Designing a minibinder against a bacterial putative gamma-glutamylcyclotransferase

Target sequence: MELLFVYGTLQDPAVQQRLIGRIVTGTPDTLEGFFKSSMSMSEGIYPLVIPRHGHEVNGLVLEITLEELLAMDVYETSAYRRVRVPLRSGRETWVYA

Starting binder, 85 residues: HETFNQARMRLALQVKRVLFDIADLGNPSYEPFKEEAMDRFADVHEAVNASTSFGALAALERRFNDLKAEIGRKYPEPMAEVLAQ

In silico complex, binder last:
Amino acid sequence: MELLFVYGTLQDPAVQQRLIGRIVTGTPDTLEGFFKSSMSMSEGIYPLVIPRHGHEVNGLVLEITLEELLAMDVYETSAYRRVRVPLRSGRETWVYA
Amino acid sequence: HETFNQARMRLALQVKRVLFDIADLGNPSYEPFKEEAMDRFADVHEAVNASTSFGALAALERRFNDLKAEIGRKYPEPMAEVLAQ
């Protein structure tokens, strides 16, 4: 099982159902030392996180299979890369950034 | 040819890459560098996101490059490590 911190559209149960065929109950957590910014693209505005002292990003930790994580990689492919980060809870998770 | 939105995203991603490379440095002696550099490059990132013209993007790209040089003169070792990545 893999841990993924989500702060944007992957929090939406409808998106989860579409991408991995199930709704995942996430647990709240916080990514410290990051700022939730946004980026404008022709298809819309989407969130991203950048390192920044004194800021934090609230979100959910999803527990998913490796196959489900790879499906989410396809969804995020053009604007994000997946990195490992420690969260306020002490959990180390993936995040799309 | 590249649209404005594509050009803005490309520059923002370049600045974001530098921010992550700074954040990933683990040497405790680099902490003053990380505090100053992360703050200043994050400001550039937000200015890029707020930009609305190719002219603004060109000016911000120059500002980004000038900032790398300025910080590199003040903190040559950690900035060289960031740029080597």

The site on the target is mostly strand, including F34, F35, S37 to M41, L48 to P51 and A97, with loop residues such as R52, H53 and A79 alongside. The binder meets it with two helices. All structures and outcomes here are computed predictions, with no binding measurements behind them. Each variant is built from and compared with the best design so far, the incumbent.

The first variant changes N to L at position 5 in helix 1 and E to K at position 46 in helix 2, and scores far below the starting design. Binder N5 has no steady contact, while E46 rests on target F35 and hydrogen-bonds to S37. Reversing that charge near target R52 is a plausible cause, but the variant has no reliable pose to inspect.

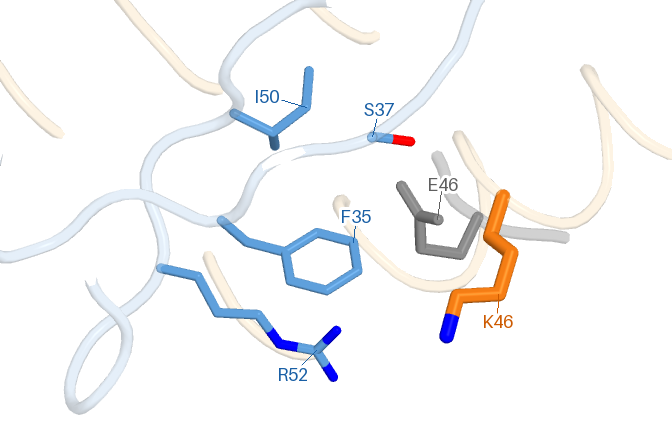
E to K at binder position 46 beside target F35, S37 and R52, with the old side chain gray, the new one orange and the target blue. These views use one predicted model apiece and draw its polar contacts as dashes; the discussion ignores those that don't recur across predictions.

With D to S at position 43 and E to Q at position 46, both in helix 2, the modelled interaction gets weaker. Position 43 loses its salt bridge to target R52, and Q46 trades target F35 and S37 for a hydrogen bond to that arginine. Binder D39 forms a new bridge to R52, apparently too little compensation.

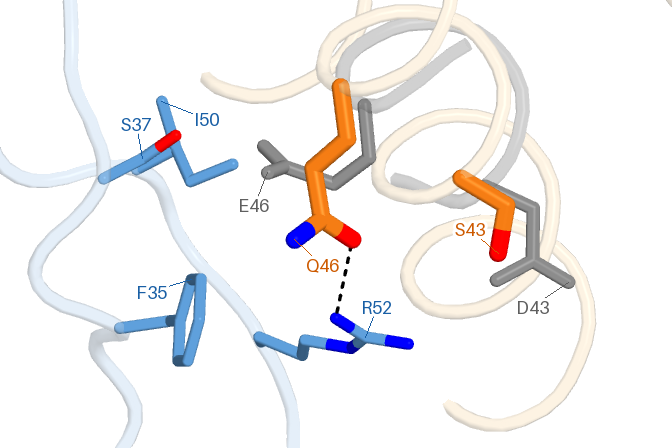
D to S at position 43 and E to Q at position 46, with target F35, S37 and R52.

Changing L to I at position 13 in helix 1 and A to M at position 42 in helix 2 gives a variant that scores far below the incumbent. Binder L13 only grazes target A79, whereas A42 lies against target R52. Methionine may be too large there, though no dependable pose emerges to confirm it.

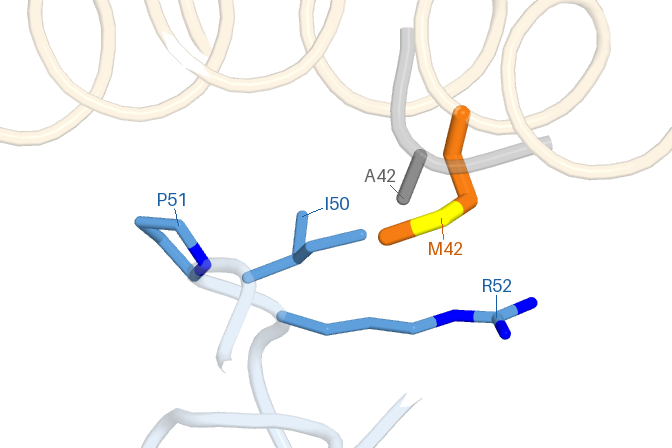
A to M at position 42, with target I50, P51 and R52.

Next come K to H at position 16 in helix 1, and H to F at position 45 and N to S at position 49 in helix 2. The modelled interaction weakens. Binder H16 gives up the lysine's contact with target L48 and hydrogen-bonds to the backbone of target V49 instead of A97. Binder F45 adds target S37 and L48 to its I50 contact, but the short serine loses asparagine's hydrogen bonds to target S37 and S38. The three effects cannot be separated.

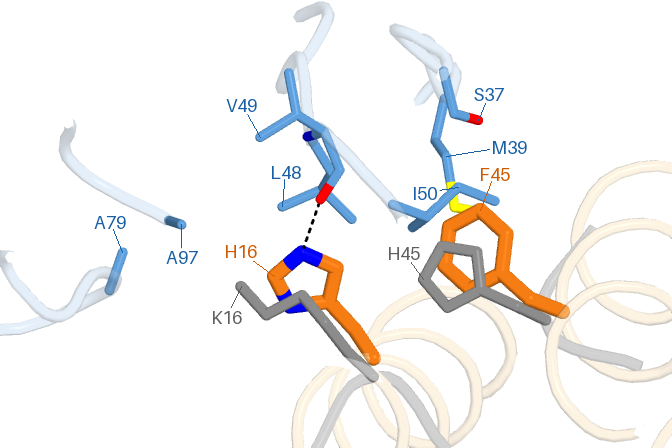
K to H at position 16 and H to F at position 45, with target S37, L48, V49, I50 and A97.

A variant with M to E at position 38 and N to P at position 49, both in helix 2, scores above the incumbent. Like methionine, binder E38 lies against target P51 and R52, but it also hydrogen-bonds to the backbone of H53, and an acid should suit this basic loop. Binder D39 gains a salt bridge to R52. Proline loses asparagine's hydrogen bonds, so glutamate is the likelier contributor. Both changes carry forward.

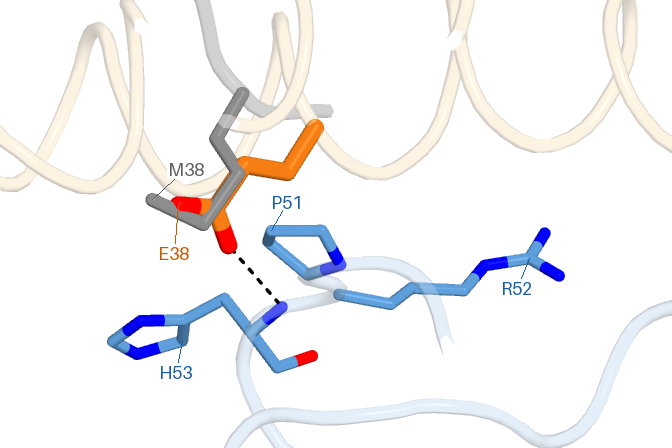
M to E at position 38, with target P51, R52 and H53.

When V to F at position 18 in helix 1, G to P at loop position 26 and P to N at position 49 are made together, the modelled interaction gets stronger. The restored binder N49 hydrogen-bonds to the backbone of target S38, which proline cannot do, and binder K16 and E46 recover contacts with target I50 and S37 respectively. Positions 18 and 26 have no steady target contact before or after, so any contribution is probably indirect. All three changes enter the incumbent.

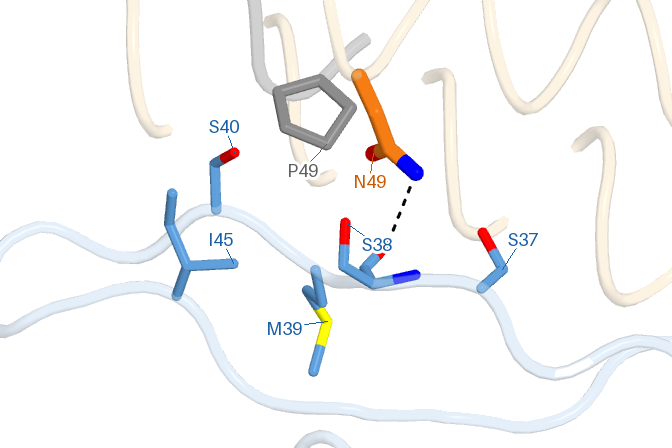
P to N at position 49, with target S37, S38, M39 and S40.

The combination of F to W at position 20 in helix 1 and D to H at position 39 in helix 2 scores far below the incumbent. Tryptophan keeps phenylalanine's contacts with target F34, P51 and A97, reaches V83 and V85, and hydrogen-bonds to the V49 backbone. Histidine, however, loses both the salt bridge and the backbone hydrogen bond to target R52. That loss may outweigh the added packing, or the larger ring may fit poorly.

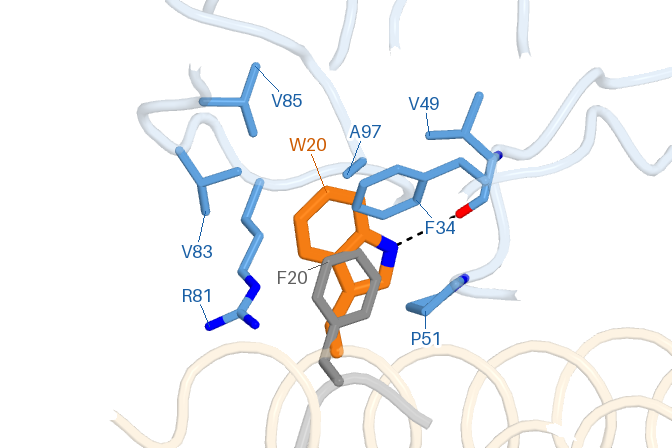
F to W at position 20, with target F34, V49, P51, V83, V85 and A97.

With M to F at position 9 and L to Y at position 13 in helix 1, plus D to L at position 43, the modelled interaction is essentially unchanged. Binder F9 extends from target M39 to M41 and A79, while Y13 remains peripheral. Leucine forfeits the salt bridge to target R52, so that bridge seems dispensable, at least with extra packing elsewhere. The incumbent stays.

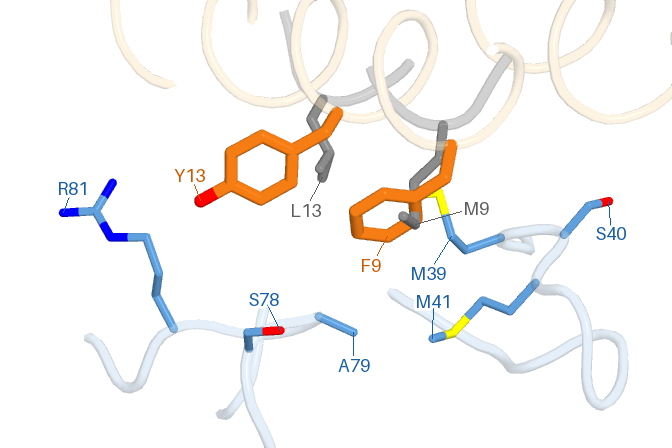
M to F at position 9 and L to Y at position 13, with target M39, M41, A79 and R81.

Changing E to N at position 31 and E to K at position 46, both in helix 2, makes the modelled interaction weaker. Binder E31 only brushes target H53, whereas E46 engages target F35 and S37. Neither replacement holds a steady contact, so the larger loss appears to be at position 46.

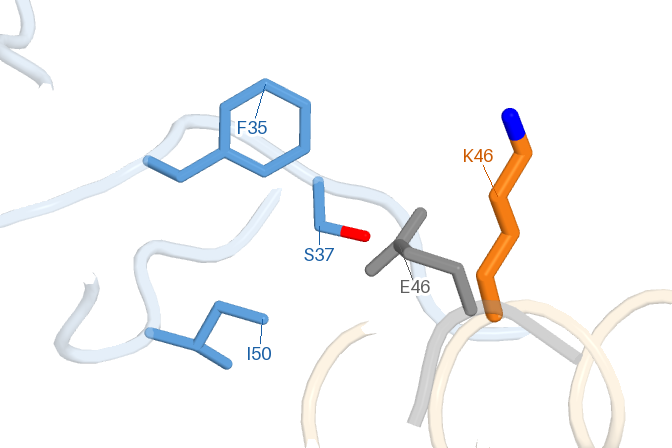
E to K at position 46, with target F35, S37 and I50.

A variant with D to R at position 43 and H to S at position 45 scores far below the incumbent. Arginine puts a positive charge beside target R52 in place of a salt bridge. Serine loses histidine's hydrogen bond to target S37 and hardly reaches I50. Repulsion and lost packing probably both contribute.

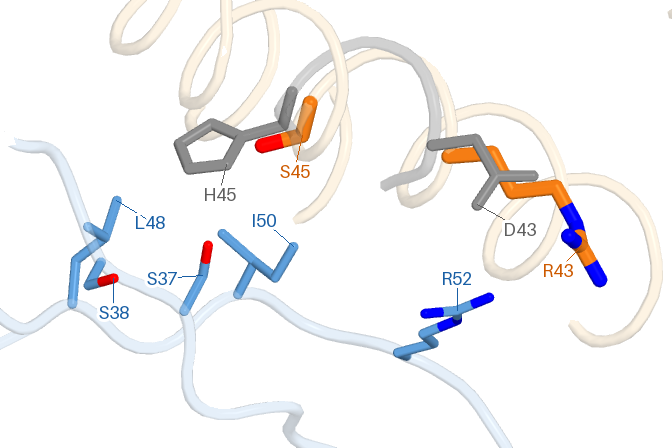
D to R at position 43 and H to S at position 45, with target S37, I50 and R52.

With F to V at position 20, D to S at position 43 and E to R at position 46, the modelled interaction gets much weaker. The changes remove the ring that covers target F34, P51 and A97, an acid paired with R52, and the acid that bonds to S37. No trustworthy pose results, so the cost cannot be apportioned.

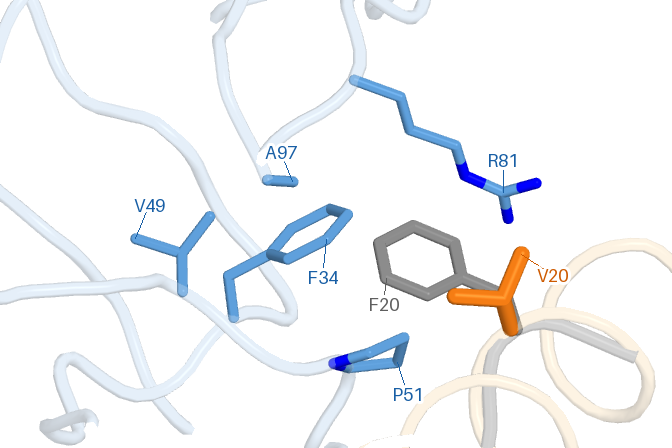
F to V at position 20, laid onto the incumbent's pose, with target F34, P51 and A97.

Two helix 1 changes, R to Y at position 17 and L to I at position 19, score about level with the incumbent, which stays. Tyrosine replaces a like-charge encounter with target R81 by packing against it, and isoleucine keeps leucine's contacts with target I50 and P51. Relieving the repulsion brings no evident net gain.

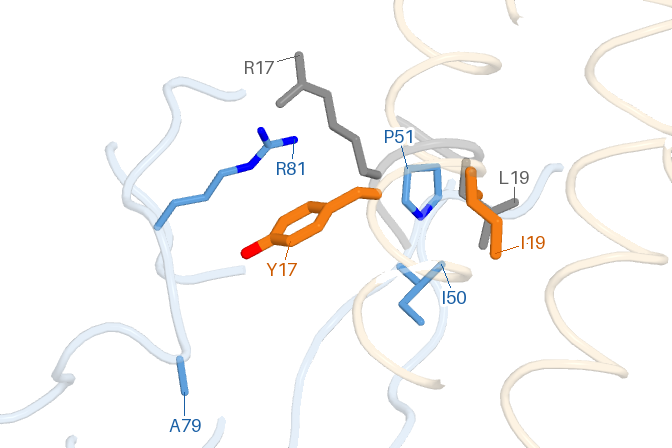
R to Y at position 17 and L to I at position 19, with target I50, P51 and R81.

For L to F at position 19 with E to D at position 38, the modelled interaction is much weaker. Binder F19 still meets target I50 and P51. The shorter D38 hydrogen-bonds to target H53 but leaves P51, while binder D43 loses its R52 bridge and K16 loses target I50. Either a bulkier ring or a shorter acid could be unsettling the neighbors.

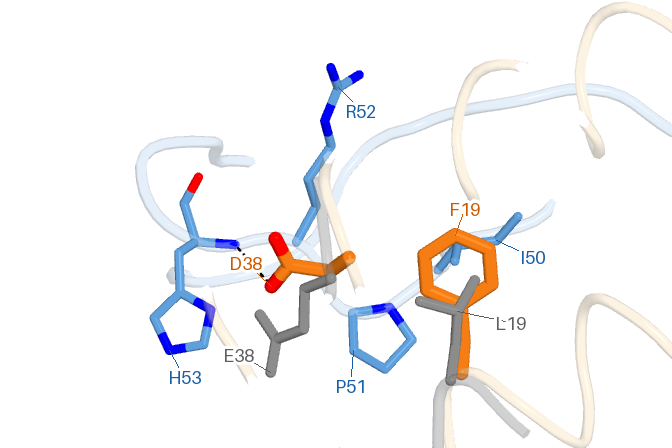
L to F at position 19 and E to D at position 38, with target I50, P51, R52 and H53.

The variant with E to I at position 35 in helix 2 and N to D at position 49 scores below the incumbent. Isoleucine lies against target H53 as glutamate does, and aspartate expands asparagine's backbone bond with target S38 into hydrogen bonds with S38 and S40. These contacts do not explain the decline.

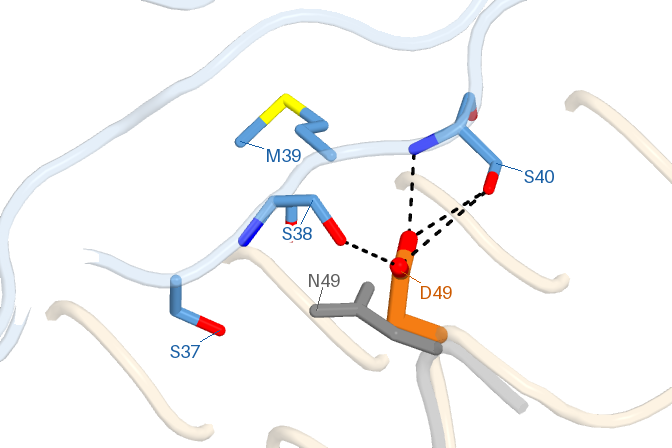
N to D at position 49, with target S38, M39 and S40.

Pairing L to I at position 19 with E to L at position 38 weakens the modelled interaction. Binder L38 keeps target P51 but loses R52 and the hydrogen bond to the H53 backbone, and I19 now misses target I50. Since I19 also appears in a level-scoring variant, losing glutamate is the more likely cause.

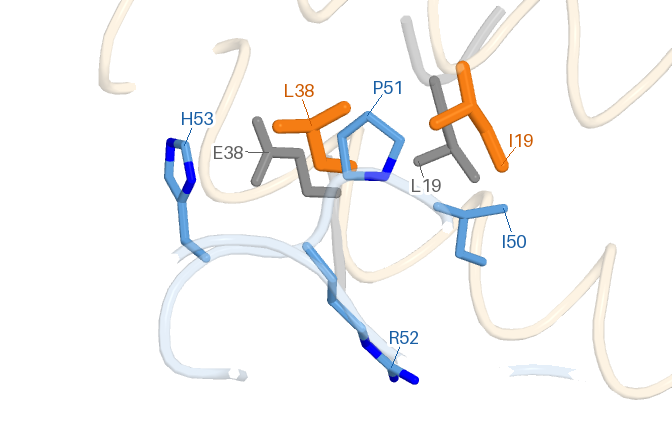
L to I at position 19 and E to L at position 38, with target I50, P51, R52 and H53.

With L to Q at position 13 and H to F at position 45, the modelled interaction gets stronger. Where leucine makes only glancing contact, binder Q13 packs against target M39 and hydrogen-bonds to the A79 backbone. Binder F45 exchanges histidine's hydrogen bond for a broad fit over target S37, M39, L48 and I50, a largely nonpolar patch. The earlier F45 variant also replaces binder K16 and N49, which may explain its lower standing. Both changes are kept, and neither can take sole credit.

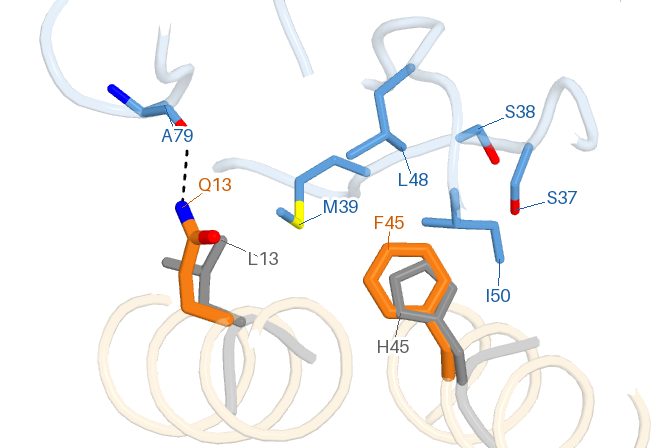
L to Q at position 13 and H to F at position 45, with target S37, M39, L48, I50 and A79.

This variant is the overall best, scoring far above the start with a confidently predicted interface. It differs by Q13, F18, P26, E38 and F45.

Final binder: HETFNQARMRLAQQVKRFLFDIADLPNPSYEPFKEEAEDRFADVFEAVNASTSFGALAALERRFNDLKAEIGRKYPEPMAEVLAQ

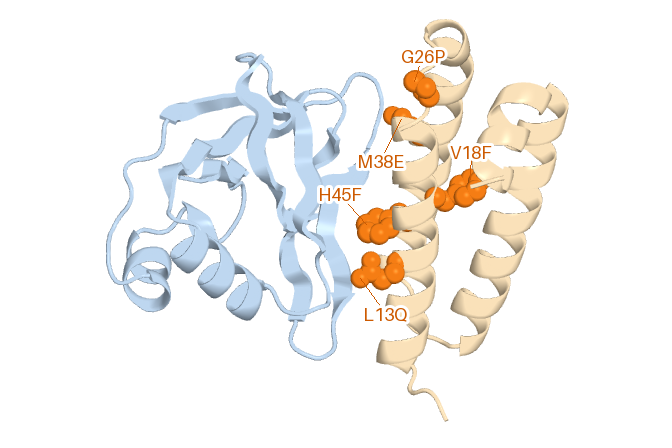
The final complex, with the target pale blue, the binder pale orange and side chains that differ from the start as orange spheres.

The predictions favor a nonpolar center with polar edges, though every inference rests on combined changes. In the center, they favor binder F20 over target F34, P51 and A97, leucine or perhaps isoleucine at position 19, and F45 over target M39, L48 and I50. Binder Q13, K16 and N49 supply hydrogen bonds to the target backbone at A79, A97 and S38 respectively.

Around target R52 and H53, the predictions favor acids, particularly binder E38 and D39, with a small A42 nearby and E46 reaching target S37. Binder D43 appears more replaceable. They disfavor positive charge at positions 43 and 46, a shorter or nonpolar side chain at 38, and a resized side chain at 20. Extra contacts alone do not ensure stronger predicted binding.